A nanobody against a Flavihumibacter thioredoxin domain-containing protein

The target is a thioredoxin domain-containing protein from Flavihumibacter.

Target sequence: MKKLLFACILAGGLLPACDNSMKPRTSNSFEEMNQKNKLAGSALPSLQLVTIKNEAFDLASLKGKKVLVNLWASWCPPCLEEMPSLDRLYATMDTNKATIVLLNVDKDRKKGVEFALKNGIQSPVYFAEESLPSLFDVSGLPTSFIFNEKGELVDRLEGARDYNAPAYHEFFQ

Starting nanobody, numbered sequentially along the chain: EVQLVESGGGLVQAGGSLRLSCVASGIDINVGIMAWYRQPPGNERDWVATIARSDINYADSVKGRFTVSRDNAKNTLYLQMNSLEPEDTATYYCWDSRSDIWGQGTLVTVSS

Predicted complex (target, then binder):
Amino acid sequence: MKKLLFACILAGGLLPACDNSMKPRTSNSFEEMNQKNKLAGSALPSLQLVTIKNEAFDLASLKGKKVLVNLWASWCPPCLEEMPSLDRLYATMDTNKATIVLLNVDKDRKKGVEFALKNGIQSPVYFAEESLPSLFDVSGLPTSFIFNEKGELVDRLEGARDYNAPAYHEFFQ
Amino acid sequence: EVQLVESGGGLVQAGGSLRLSCVASGIDINVGIMAWYRQPPGNERDWVATIARSDINYADSVKGRFTVSRDNAKNTLYLQMNSLEPEDTATYYCWDSRSDIWGQGTLVTVSS
């Protein structure tokens, strides 16, 4: 059964009357709905990146491929926990059709570079050469963004998870 | 809170059809990656189909017989199952990437 929505009357402490026609909306429910609406209509942004080898790369140049952009930092334990599953997903990709962008957001880039090299990260690691676009202004790490080959945002994933699950493999093939 | 509720399962003769529903609350079914899975009795859960925006993919065993669709007004994902075979007997589940949850499932039994 779908939740009921109310306009609530603030007379006294007896707001149960709002419950009958629709459950009171919490601020969290309203913000979740607004966030998901913003998701629909977002697109793969332009963002100047560099590789570990300092090779220039524009994120927007990946339009035409399915792209997973993962925001991570070397100090973020849940980011590190999920990284093997991202590498397993990456290992099965046809790089002509799909890729992963591990976007490091360490304030000190040297720490991100050192971590990536020491830990044998297989997925491509990048660093921003400019301020992140507003789409990537996230409140927590890890956060991943999935774009289809038209550059449309199809998913925003907050928190660590298992990217080796079948549904991700099937989407990215 | 995200909830996924599957329904529409039942007993059907081989060659018949059923339409399964997955009613979602707390998420918009037009975004995110969603999937149908099934678990045959005594077996592991198998992937059936994936939908992300307009991209829809099917397992080879169901391609051409099963169709995924959406009803945005009802925030509902459908699985239309045609030309059912006894091997399609399973509990069917929908899944959502954003919450990483499963519904409770709906049982489909295909009799010979």

All structures and binding effects here are model predictions, and experiments might show otherwise.

The first candidate is I33D/R98H. In the binder's CDR1, I33 lies against target Y168 and F171 and makes a backbone hydrogen bond to target D155; in CDR3, R98 only grazes target D155–L157 and R161. With I33D/R98H in place, the target is predicted to be engaged far worse than by the starting design, which remains the running best. No reliable pose emerges. A carboxylate probably suits neither the aromatic rings nor the acidic D155, though H98 may contribute.

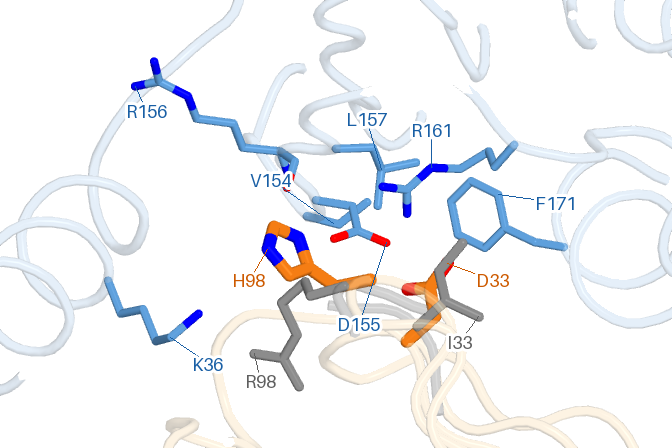
I33D/R98H laid onto the earlier pose near target D155, R161 and F171, with old side chains gray, new ones orange and target residues blue. Only one of the repeated predictions is pictured each time, with dashes for its possible hydrogen bonds; the discussion ignores those that don't recur across predictions.

In R53Q/S97A, CDR2 residue R53 starts out hydrogen-bonded to the backbone of target L153, while S97 of CDR3 bonds to target D155 and R161 and touches Y168. The predicted effect on binding, judged against the running best, is a reduction. Q53 bonds to target N148 and meets V154, but A97 keeps only the backbone bond to R161. Losing the serine hydroxyl, a good partner for aspartate, is a plausible cost.

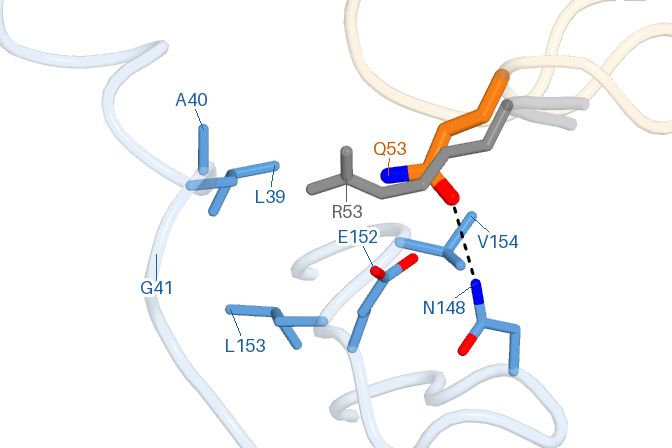
R53Q near target N148, L153 and V154.

V31W/A52W enlarges binder V31, which touches target L39, and A52, which touches target F171. Predicted affinity, with the running best as reference, decreases sharply. W31 spreads over target L39 and L153–R156, and W52 reaches V154 as well as F171, but binder R53 loses its hydrogen bond and I33 leaves target Y168. Two bulky rings may add contact at the expense of their neighbors' fit.

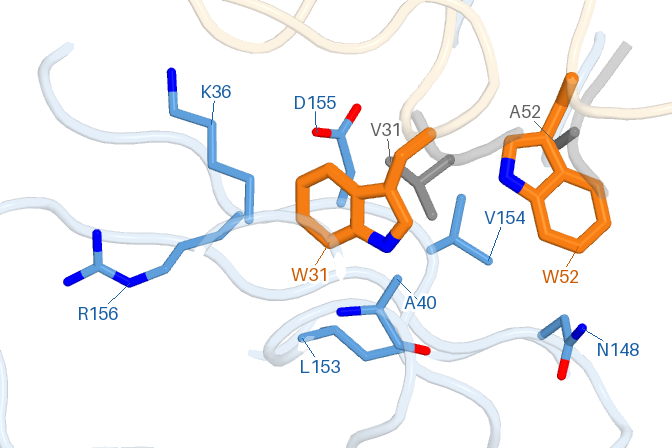
V31W/A52W near target L153, V154, D155 and R156.

I27L/R53I changes a CDR1 residue with no steady target contact, along with the arginine bonded to target L153. Against the running best, the variant is expected to bind much more weakly. L27 still makes no lasting contact, I53 rests on target V154, and the pose shifts. Isoleucine cannot make the side-chain hydrogen bond, but that alone does not explain so large a loss.

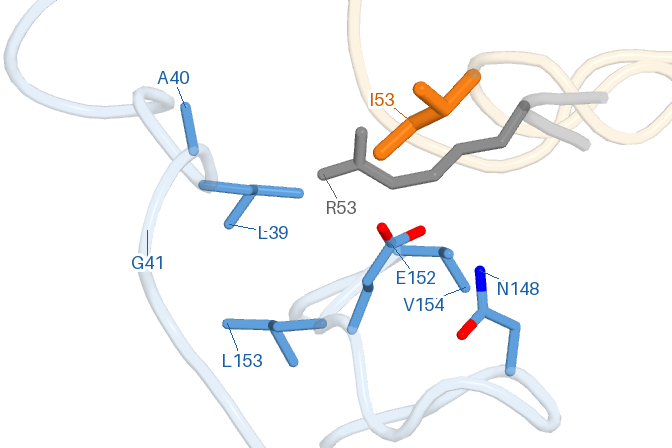
R53I near target L153 and V154.

G32K/D55H replaces binder G32, whose backbone pairs with that of target V154, and D55, which sits near the like-charged target E149. The pair is computed to be strongly unfavorable. K32 keeps the backbone bond and adds a salt bridge to target D155, while H55 bonds to target E170 and touches F171. These attractive-looking contacts do not account for the result.

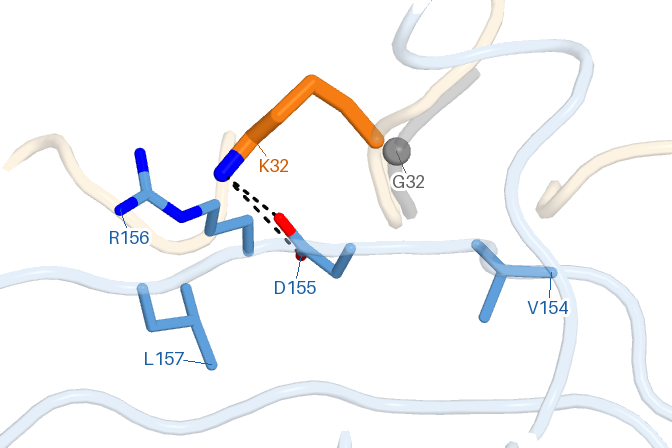
G32K beside target V154 and D155.

A52G/R53G removes the CDR2 side chains that touch target F171 and bond to target L153. With these mutations, the target is predicted to be engaged better, and the candidate becomes the running best. The glycines barely reach the target, but the pose shifts and binder D55 settles against target F171, with a salt bridge to K66. A smaller, more flexible loop probably lets the binder seat itself better; the two glycines' shares cannot be separated.

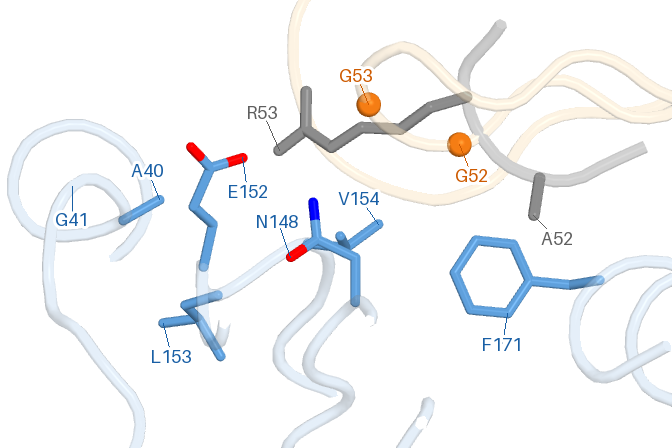
A52G/R53G near target L153, V154 and F171.

On that new background, D55F/R98I alters the aspartate paired with target K66 and the arginine skimming target D155–L157 and R161. The modelled effect on binding, judged against the running best, is a large reduction. F55 lies on target E170 and F171, and I98 makes a backbone bond to target R161. The lost salt bridge may matter, as may trading two charged side chains for greasy ones on a partly polar surface.

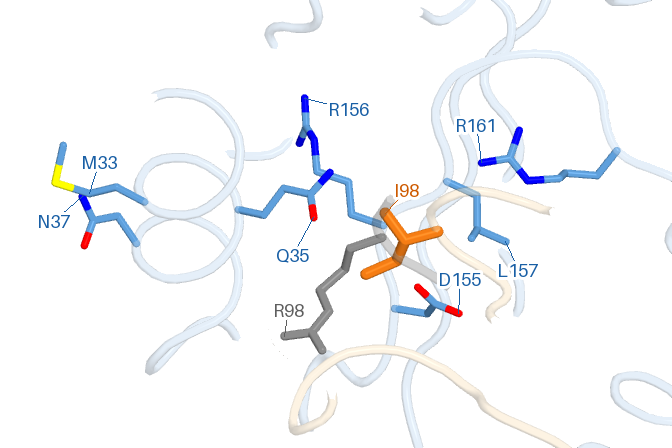
R98I near target D155, R156, L157 and R161.

V31F/N57K changes binder V31, now touching target N37, and CDR2 residue N57, which only brushes target E170 and F171. Predicted affinity increases over the running best, and both mutations are carried forward. F31 covers target L39, A40 and L153–R156. K57 lies along target E170 and bonds to the backbone of E170 and Q173, despite the nearby positive charge of target K66. The ring probably fills a surface that valine cannot span, while lysine's length brings backbone oxygens within reach.

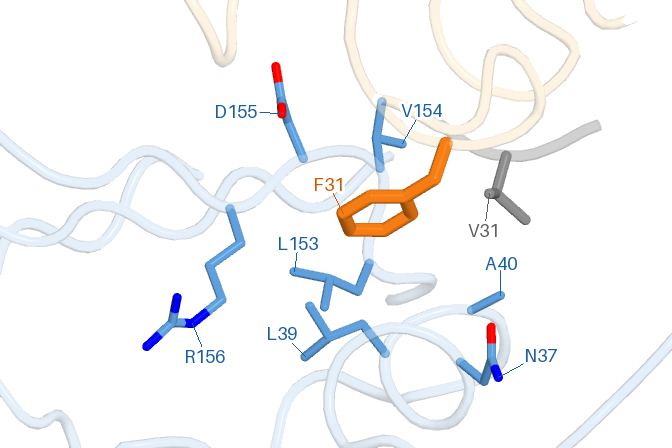
V31F near target L39, A40 and L153–R156.

G32N/I33R replaces the glycine paired with target V154 and the isoleucine now nestled against target I146, D155 and F171. The variant is predicted to bind far more weakly than the running best. Its placement is too uncertain to assign contacts. As with aspartate earlier, a charge at binder position 33 probably suits this largely nonpolar spot poorly, and N32 may add crowding.

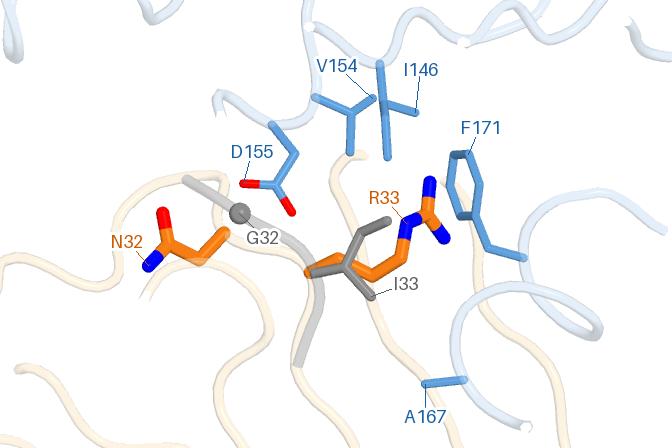
G32N/I33R laid onto the earlier pose near target I146, V154, D155 and F171.

F31V/G52A restores two starting residues, replacing the ring that spans target L39 to the L153–R156 stretch and the glycine near target V154 and F171. The combination is predicted to be strongly unfavorable relative to the running best. A52 regains contact with F171, but V31 only skims target K36 and V154. Loss of the ring's broad coverage is a likely cause, although the added methyl at 52 may share the blame.

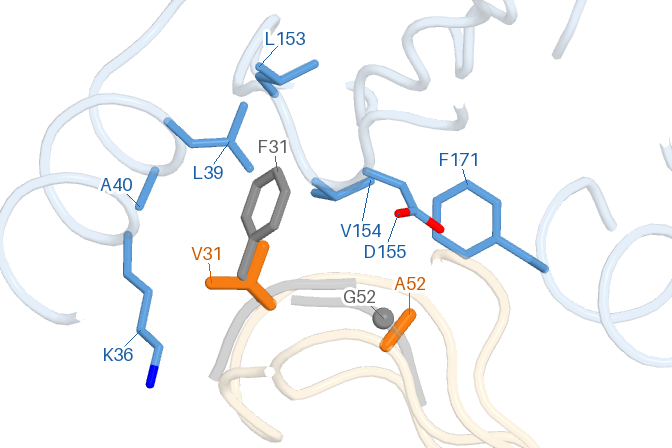
F31V/G52A near target L39, L153, V154 and F171.

F31Y/S97R alters the same ring and the serine bonded to target D155 and R161. With both in place, modelled engagement is far worse than for the running best. No dependable pose results. Arginine could in principle pair with D155, but may be too long for the space that serine occupies beside target Y168; the tyrosine hydroxyl could also interfere.

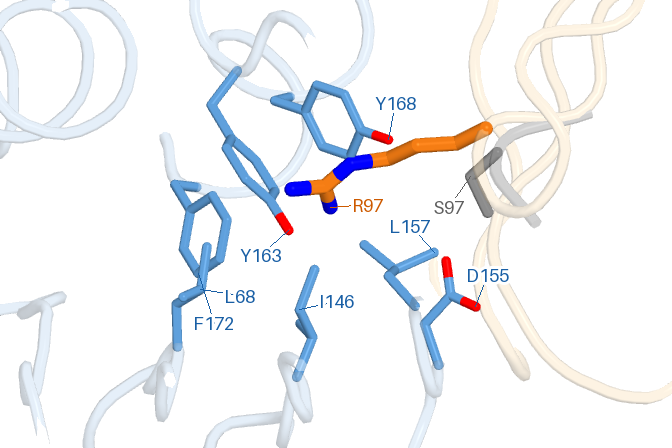
S97R laid onto the earlier pose near target D155, L157 and Y168.

R98N/D100E changes two CDR3 residues that make only glancing contact, R98 with target D155–L157 and R161, and D100 with R161. The computed effect, judged against the running best, is a steep reduction in binding. N98 makes a backbone bond to R161, while E100 lies against R161 and bonds to the backbone of target D162. The contacts offer no explanation; the original residues may help shape the loop.

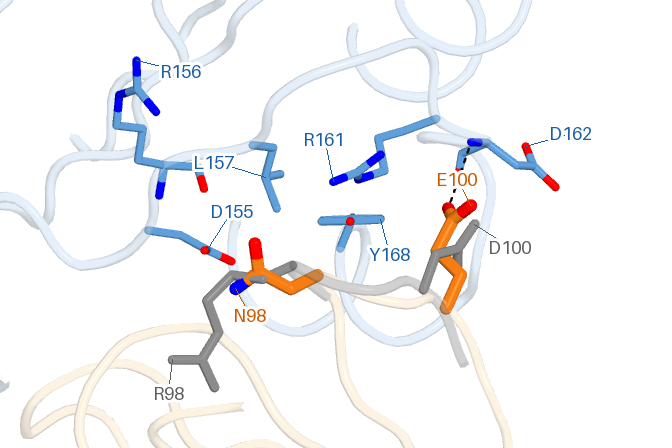
R98N/D100E near target D155, R161 and D162.

G52F/K57Y puts rings in place of the glycine near target V154 and F171 and the lysine bonded to target E170 and Q173. Predicted affinity falls far below that of the running best. The complex has no trustworthy pose. Bulk at binder position 52 probably obstructs close seating, as tryptophan may have done, and tyrosine lacks lysine's flexible, charged tip.

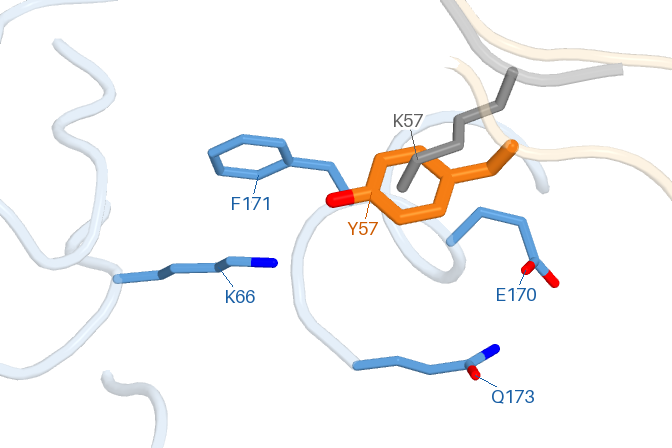
K57Y near target K66, E170, F171 and Q173.

D55Y/R98N replaces the binder's salt-bridge partner for target K66 and the arginine lying loosely by target D155. Against the running best, this variant is expected to bind much more weakly. Y55 touches target E170 and F171 and bonds to the E170 backbone, while N98 bonds to target K36 and D155. Binder K57 loses its bonds to E170 and Q173, suggesting that the ring displaces a useful neighbor.

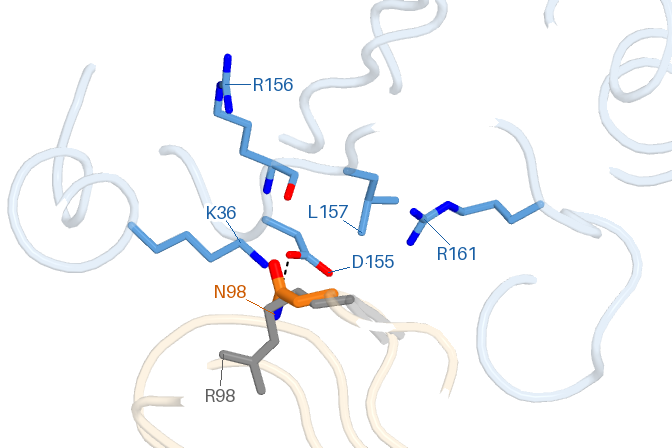
R98N near target K36 and D155.

G52A/K57N returns to the starting residues at the glycine near target F171 and the lysine bonded to target E170 and Q173. The predicted effect is unfavorable relative to the running best. A52 touches F171, N57 scarcely reaches E170, and binder D55 loses its salt bridge to target K66. The loss is milder than with F31V/G52A, which shares the alanine, suggesting that F31 contributes more than K57.

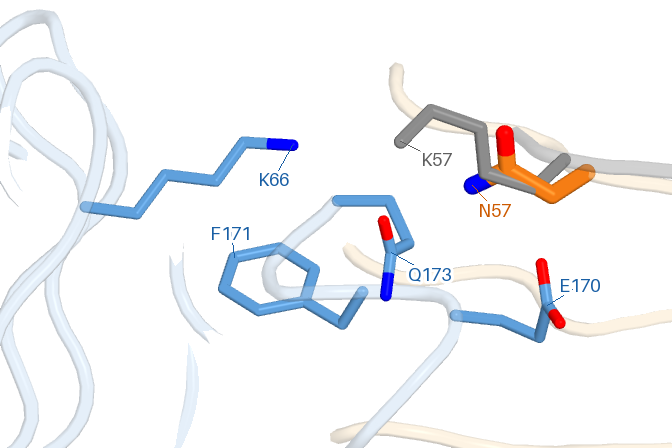
K57N near target K66, E170 and Q173.

G32T/I33V changes the glycine paired with target V154 and shortens the isoleucine touching target I146, D155 and F171. The target is predicted to be engaged far worse than by the running best. T32 loses the backbone bond, V33 retains only D155, and binder F31 comes away from target L153–D155. A branched side chain at 32 may push the loop off the target strand, while valine seems too short for the nonpolar patch.

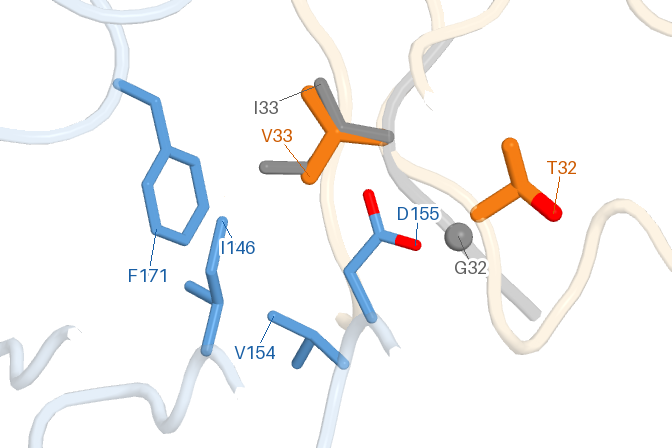
G32T/I33V near target I146, V154, D155 and F171.

G32N/W95S replaces that glycine and the CDR3 tryptophan resting on target A167 and Y168. The expected effect on binding, judged against the running best, is a large reduction. No pose can be assigned with confidence. Serine probably leaves the target helix uncovered, but G32N also appeared in an earlier poorly placed candidate, so the cause is unresolved.

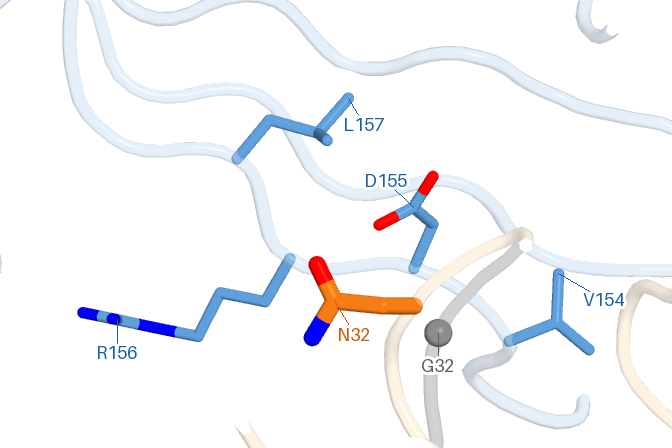
G32N near target V154, D155 and R156.

F31Y/G32Y alters the ring covering target L39, A40 and L153–R156 and the adjacent glycine paired with V154. Predicted affinity decreases sharply from the running best. Y31 moves to target K38, and Y32 only brushes V154–R156, without the backbone bond. The two rings apparently cannot lie against the strand together.

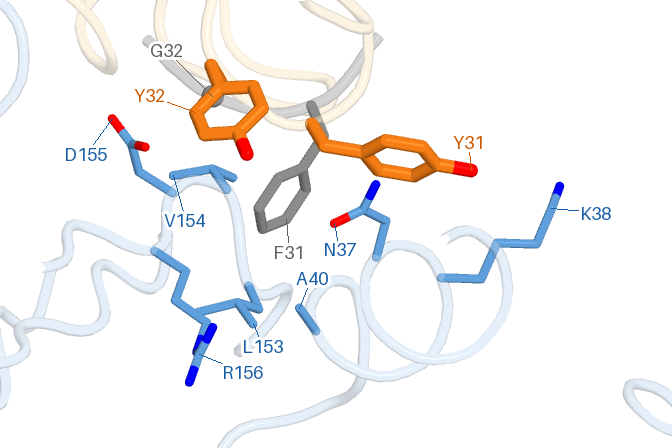
F31Y/G32Y near target K38, V154, D155 and R156.

The best design overall carries V31F/A52G/R53G/N57K. It is predicted to bind far better than the start, with a confidently modelled interface.

Final sequence: EVQLVESGGGLVQAGGSLRLSCVASGIDINFGIMAWYRQPPGNERDWVATIGGSDIKYADSVKGRFTVSRDNAKNTLYLQMNSLEPEDTATYYCWDSRSDIWGQGTLVTVSS

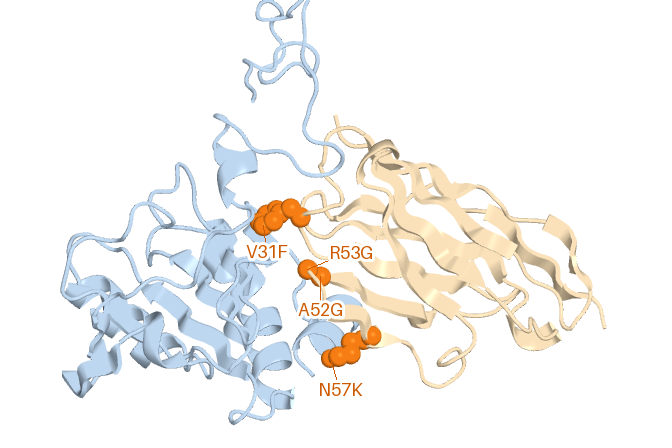
The final complex, with the target pale blue, the binder pale orange and side chains that differ from the start as orange spheres.

The predictions favor a binder that grips both the target's V154–R156 strand and its P166–F171 helix. Along the strand, they favor phenylalanine at binder position 31 for broad nonpolar coverage, glycine at 32 for close backbone pairing, isoleucine at 33 to reach target I146 and F171, and a small hydroxyl-bearing serine at 97 for target D155. The binder's aromatic Y37, W47 and W95 cover the helix, though the first two were never varied. In CDR2, the favored arrangement is glycine at 52 and 53, aspartate at 55 facing target K66, and lysine at 57 reaching the backbone of target E170 and Q173.

The predictions disfavor side chains at binder position 32, charge at 33, rings at 52 or 55, and replacement of R98 despite its slight contact. Tyrosine and tryptophan at 31 also appear only in candidates predicted to be weaker. Because mutations always came in pairs, each preference is an inference. Added contacts often accompany weaker predicted binding here, so the fit of the whole loop appears to matter more than any one new interaction.